Student: Which surface of large ribosomal subunit protein uL24, from a Chitinophagales bacterium, does this minibinder cover?

Target: MKKKEIKVNRFKPKFHVKKNDMVEVIAGDDKGKKGRVIEVNYKTHRVMVEGVSIVSKHTRPNAQYPNGGIIKKEALFAISNVLLVNPSTGRGSRTGIKMENGKKQRIFREHPNKIKK

Starting binder: SEEEERLRREFIRILRRGDEDEIARFLRDRLGYSDEHVRNALSYYRMLREFNVEGMAEQFADYHVNN

Modelled complex:
Amino acid sequence: MKKKEIKVNRFKPKFHVKKNDMVEVIAGDDKGKKGRVIEVNYKTHRVMVEGVSIVSKHTRPNAQYPNGGIIKKEALFAISNVLLVNPSTGRGSRTGIKMENGKKQRIFREHPNKIKK
Amino acid sequence: SEEEERLRREFIRILRRGDEDEIARFLRDRLGYSDEHVRNALSYYRMLREFNVEGMAEQFADYHVNN
Repeated sequence: MKKKEIKVNRFKPKFHVKKNDMVEVIAGDDKGKKGRVIEVNYKTHRVMVEGVSIVSKHTRPNAQYPNGGIIKKEALFAISNVLLVNPSTGRGSRTGIKMENGKKQRIFREHPNKIKK
Repeated sequence: SEEEERLRREFIRILRRGDEDEIARFLRDRLGYSDEHVRNALSYYRMLREFNVEGMAEQFADYHVNN
């Protein structure tokens, strides 16, 4: 009797940014803004960045907001619209993967400061 | 390497003190950075402080010492 494959992929998709990263928005209305990643939604491929994409939400009365009203909060937006900020340039930059001691490490493709010995 | 780890720990202590002149001297004298590279690195350091990035000293040191 063959057991149904129930191996759930517990590995979350690896994105180019993660919570706590400094990122730059490279597209959309907030292009050029930089901020810290507050949240990554791995199911919808979206990100929430501090100070970016602030929206006003009309909130119907509920347990948390009994009278409802307008709430301002960072909205989730497409994770493809941000890049990890390169510490050498202060701008969003593409990254690659380097294996170090059996662990994957993000590495910037440009590191002008490390040409020296 | 063992030398890089000692340098990293020393830099972390400097970064936690928050004295930009001390940081600039470390970058220039110990890591060989040009004045332009020091300015760029300090600009990023200020950004990490502005957003209260968790583990900023460790992250900054890792990038500049180990990378």

Tutor: It covers a patch of strands, including the target's Met22, Lys34, Arg36 and Val85, and the adjoining loop containing Pro87 and Ser88. All structures and outcomes here come from computation, not experiment.

Student: What does the first round, p.Met47Leu + p.His64Ser, do to the binder?

Tutor: Predicted affinity is much lower. Met47, in helix 3, lies against target Met22 and Lys34, whereas His64, in helix 4, has no steady partner. Branched leucine may lack methionine's reach, but the variant has no reliable pose to confirm that.

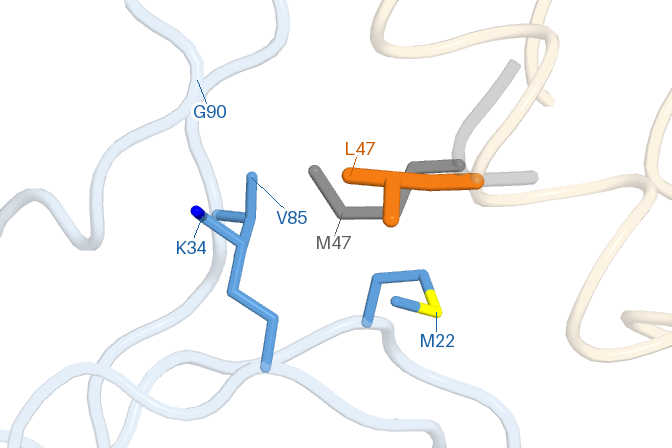
The p.Met47Leu edit near target Met22 and Lys34, with the old side chain gray, the new one orange and target residues blue. Here and below, any dashes link polar atoms that lie close in one sampled model; the description keeps to bonds found in a majority of the models.

Student: What about p.His37Glu + p.Asn67Asp?

Tutor: It comes out far behind in the prediction. His37, in helix 3, makes no lasting contact, and terminal Asn67 only grazes target Lys114. Both edits add negative charge, but these sparse contacts don't explain the loss.

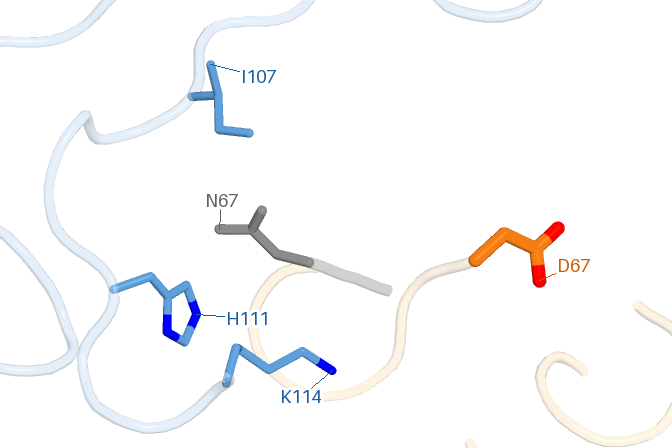
The p.Asn67Asp edit, overlaid on the earlier pose, near target His111 and Lys114.

Student: And p.Gly32Asp + p.Leu48Ile?

Tutor: That is a much poorer predicted binder. Loop residue Gly32 just brushes target Lys116, as Leu48 in helix 3 does target Met22. The cost may lie in the binder's fold, since glycine allows unusual turns and isoleucine suits helices less than leucine.

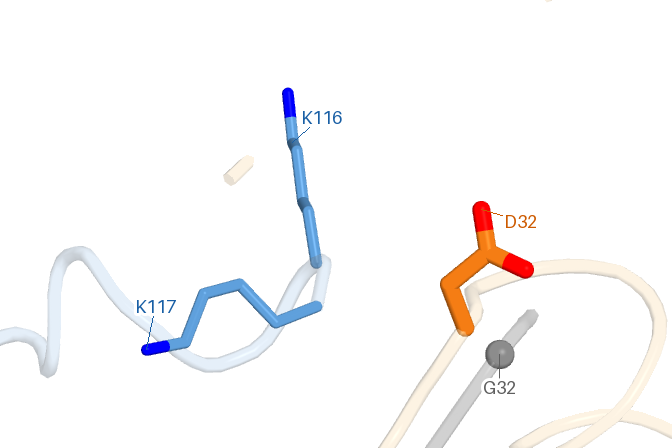
The p.Gly32Asp edit near target Lys116 and Lys117.

Student: How does p.Met47Phe + p.Phe51Tyr fare?

Tutor: Far behind in the prediction, with no dependable pose. Phe51, in helix 3, rests on target Met22, Gly35, Arg36 and Glu50, and its backbone hydrogen-bonds to that arginine. An added hydroxyl there, or a rigid ring at neighboring position 47, could upset this fit.

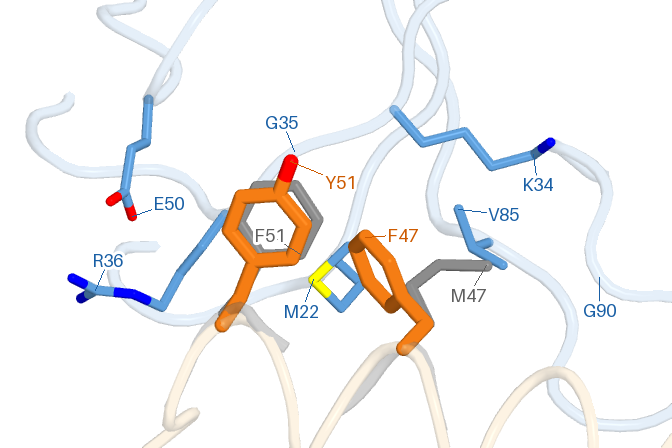
The p.Met47Phe and p.Phe51Tyr edits, overlaid on the earlier pose, near target Met22, Lys34 and Arg36.

Student: What comes of p.Tyr44Leu + p.Met47Asn?

Tutor: Predicted affinity is far lower. Tyr44, in helix 3, covers target Val85 and Pro87. Leucine is smaller than that ring, and asparagine is shorter and more polar than methionine, so together they probably leave hydrophobic surface poorly covered.

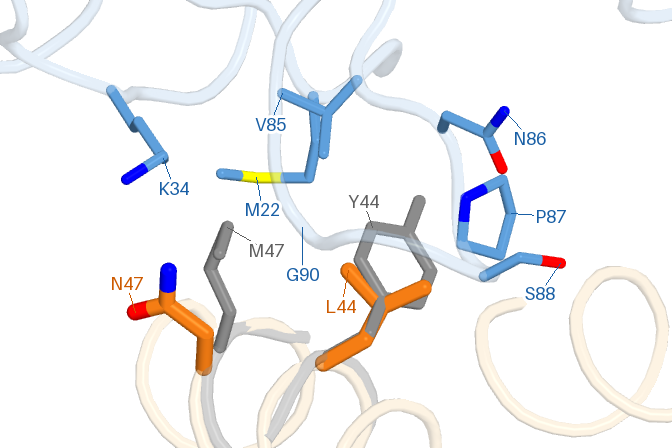
The p.Tyr44Leu and p.Met47Asn edits, overlaid on the earlier pose, near target Met22, Val85 and Pro87.

Student: And p.Tyr33Lys + p.His37Val?

Tutor: This comes out ahead in the prediction and becomes the running best. Loop position 33 has no steady contact before or after, while Val37, unlike the histidine, lightly touches target Ser88 and Lys116. The pose shifts, adding packing of the binder's Asn40 on target Thr89 and of Tyr44 on target Met22. That reseating may explain the gain, though neither edit can be credited alone.

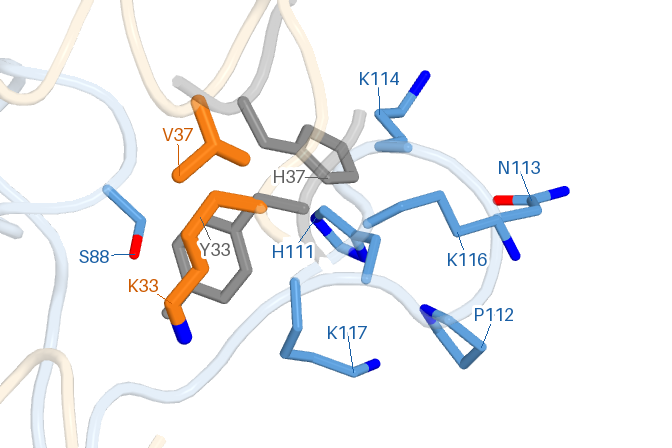
The p.Tyr33Lys and p.His37Val edits near target Ser88, Lys114 and Lys116.

Student: With those carried forward, what does p.Met47Tyr + p.Phe51Tyr do?

Tutor: It gives a far poorer predicted binder. Both original side chains are nonpolar and share target Met22. The tyrosines add bulk and hydroxyls that may find no partners there.

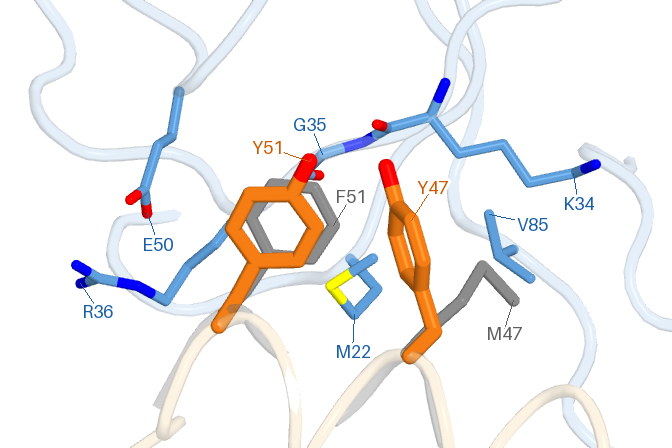
The p.Met47Tyr and p.Phe51Tyr edits, overlaid on the earlier pose, near target Met22, Lys34 and Arg36.

Student: What of p.Val37Asp + p.Asn40Leu?

Tutor: Predicted affinity is much lower. Asn40, in helix 3, hydrogen-bonds to the backbone of target Ser88 and nestles against Ser88 and Thr89. Leucine's side chain cannot make that bond, and aspartate adds a charge beside the same loop. Either could matter.

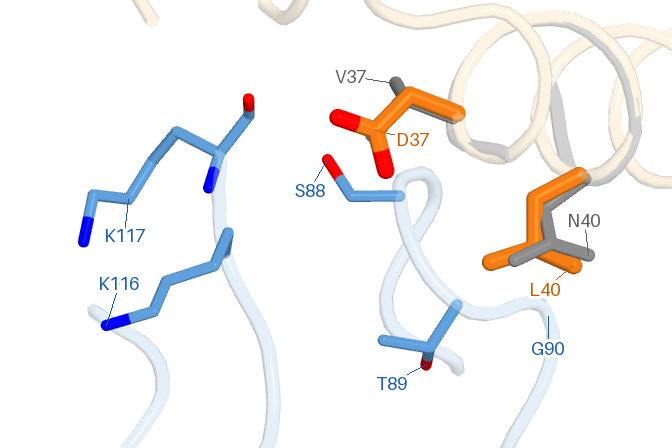
The p.Val37Asp and p.Asn40Leu edits, overlaid on the earlier pose, near target Ser88, Thr89 and Lys116.

Student: How about p.Ala41Met + p.Tyr44Phe?

Tutor: The pair falls far behind in the prediction. Ala41, in helix 3, skims target Pro87, so methionine may not fit. Phenylalanine keeps the ring that meets target Met22, Val85 and Pro87, and this pair can't tell us whether the lost hydroxyl matters.

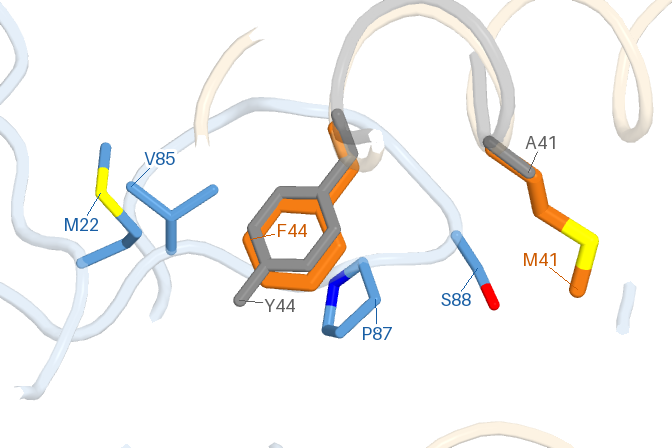
The p.Ala41Met and p.Tyr44Phe edits, overlaid on the earlier pose, near target Met22, Val85 and Pro87.

Student: And p.Phe51Tyr + p.Glu54Ser?

Tutor: Another much poorer predicted binder. Glu54, in a loop, leans on target Asn20 and hydrogen-bonds to it through the backbone. Serine could keep that bond but offers less packing. Tyr51 recurs in several large losses, which makes it suspect, though it never appears alone.

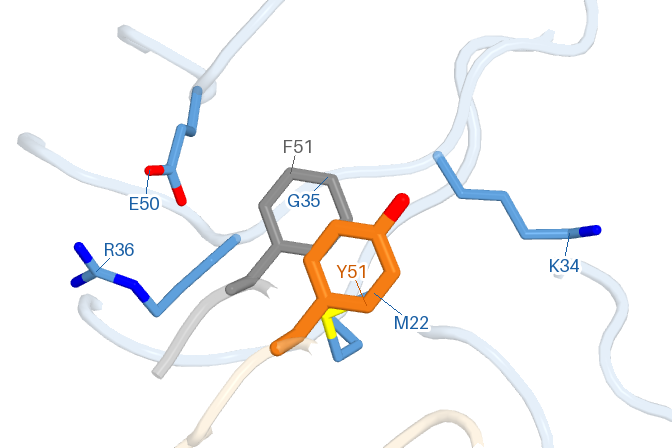
The p.Phe51Tyr edit near target Met22, Gly35, Arg36 and Glu50.

Student: What happens with p.Arg13Ala + p.Asn40Leu?

Tutor: Predicted affinity is again far lower. Arg13, in helix 1, has no regular target contact, so losing Asn40's hydrogen bond to target Ser88 is the likelier cause, although an effect on the binder's fold remains possible.

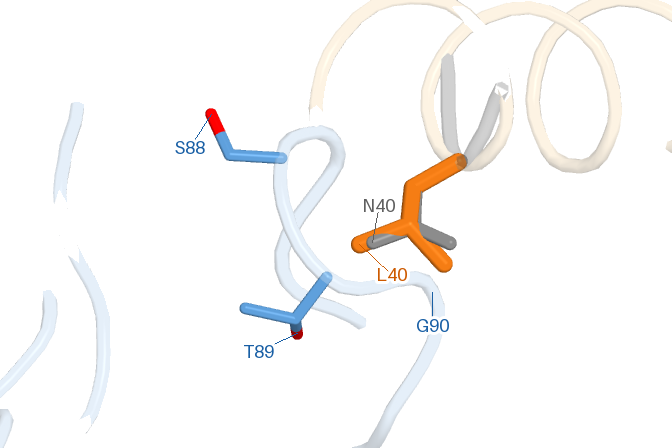
The p.Asn40Leu edit, overlaid on the earlier pose, near target Ser88 and Thr89.

Student: And p.Tyr63Phe + p.His64Phe?

Tutor: This is a better predicted binder and the new running best. In helix 4, Tyr63 hydrogen-bonds to target Asn86 and Ser88; Phe63 gives up those bonds and the Ser88 contact but still sits against target Pro87 and Phe108. His64 by now touches target Pro87, and Phe64 extends that packing to Ser88. Aromatic rings stack well on proline, so nonpolar coverage plausibly outweighs the lost bonds, though the edits aren't separated.

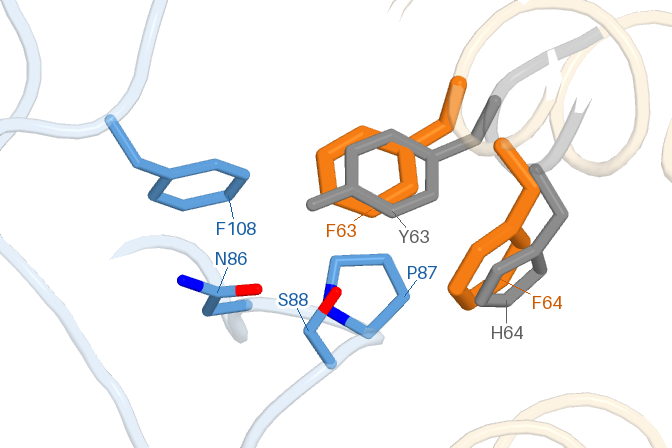
The p.Tyr63Phe and p.His64Phe edits near target Asn86, Pro87, Ser88 and Phe108.

Student: Building on that, what does p.Tyr44Leu + p.Phe63Tyr give?

Tutor: Much lower predicted affinity. Tyrosine at 63 is compatible with the earlier poses, so suspicion falls mainly on Leu44, which probably cannot span target Met22, Val85 and Pro87 as the ring does.

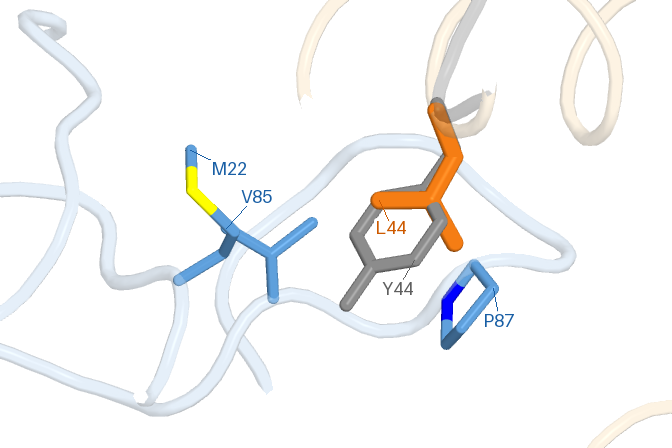
The p.Tyr44Leu edit, overlaid on the earlier pose, near target Met22, Val85 and Pro87.

Student: What about p.Asn40Thr + p.Phe63Asn?

Tutor: It ends up far behind in the prediction. Threonine may be too short to reach the backbone of target Ser88, and asparagine replaces the ring against target Pro87 and Phe108 with a small polar group.

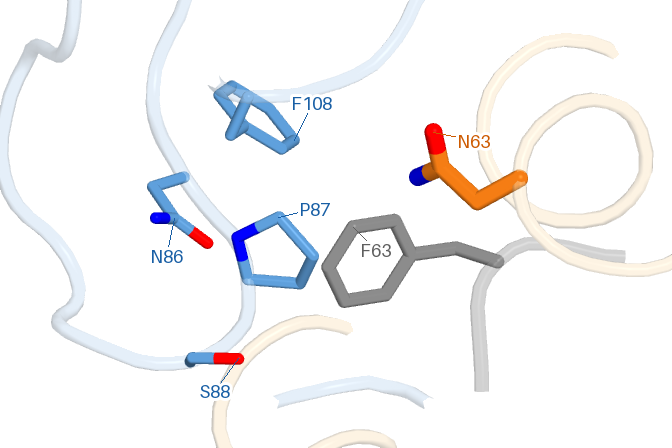
The p.Phe63Asn edit near target Pro87 and Phe108.

Student: And p.Asn40His + p.Tyr44Asp?

Tutor: The result is a far poorer predicted binder, with no credible pose. Histidine can hydrogen-bond to target Ser88 in principle, but its geometry differs from asparagine's. Aspartate would put a charge against nonpolar target Met22, Val85 and Pro87, which is probably costly.

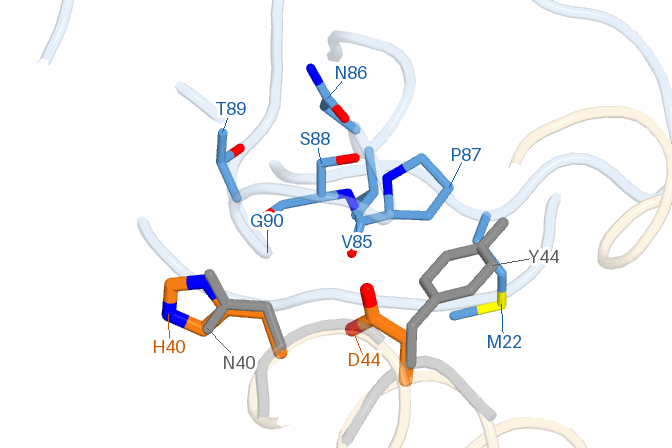
The p.Asn40His and p.Tyr44Asp edits, overlaid on the earlier pose, near target Val85, Pro87 and Ser88.

Student: How does p.Phe51Trp + p.Phe63Gly turn out?

Tutor: Predicted affinity is far lower. Tryptophan may be too large for the site around target Met22 and Arg36. Glycine removes the side chain facing target Pro87 and Phe108, and may also loosen helix 4.

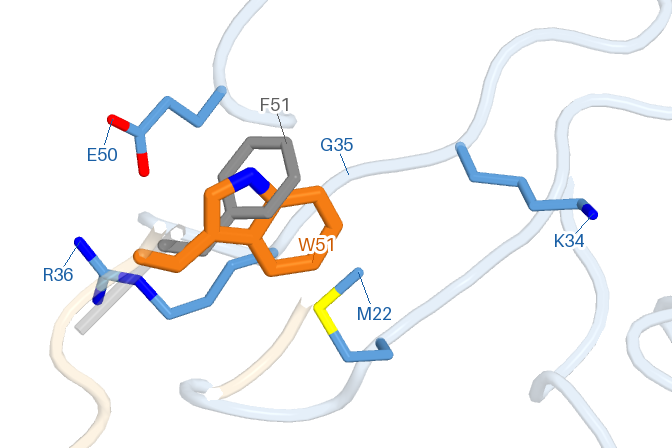
The p.Phe51Trp edit, overlaid on the earlier pose, near target Met22, Gly35 and Arg36.

Student: And p.Ala41Lys + p.Gln59Leu?

Tutor: That comes out far behind in the prediction. Ala41 only grazes target Pro87, as Gln59 in helix 4 does target Asn20, so the contacts explain little. Lysine, like methionine earlier, may need more room than position 41 offers.

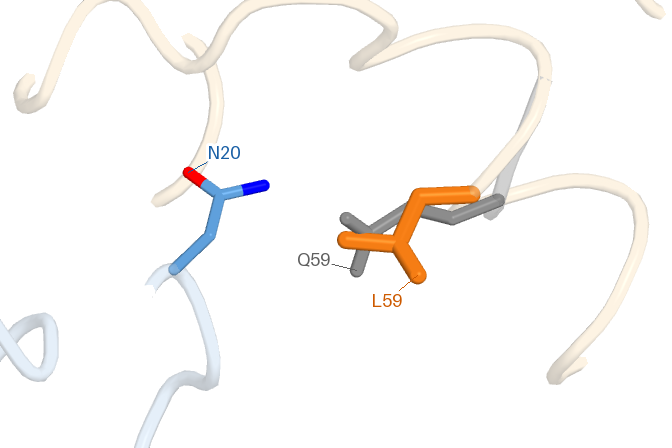
The p.Gln59Leu edit, overlaid on the earlier pose, near target Asn20.

Student: Which design is best overall?

Tutor: The one carrying p.Tyr33Lys + p.His37Val + p.Tyr63Phe + p.His64Phe. It is a far better predicted binder than the start, with a confidently modelled interface.

Final binder: SEEEERLRREFIRILRRGDEDEIARFLRDRLGKSDEVVRNALSYYRMLREFNVEGMAEQFADFFVNN

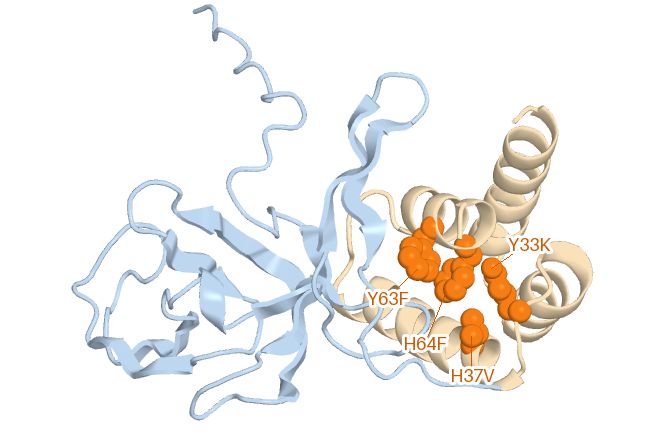
The final complex, with the target pale blue, the binder pale orange and side chains that differ from the start as orange spheres.

Student: So what does this target want from a binder?

Tutor: The predictions favor nonpolar coverage of two neighboring areas. On the strands, the binder's flexible Met47, aromatic Phe51 and small Val53 gather around target Met22, while backbone hydrogen bonds from Phe51 and Glu54 reach target Arg36 and Asn20. At the loop, the rings of Tyr44, Phe63 and Phe64 surround target Pro87, Val37 meets target Ser88, and Asn40's amide bonds to that serine's backbone.

They disfavor variants that replace Asn40 or Met47, enlarge Ala41 or Phe51, remove the ring at 44 or 63, or put an acidic residue at 37. Since every edit comes paired with another, these preferences are inferences about each position.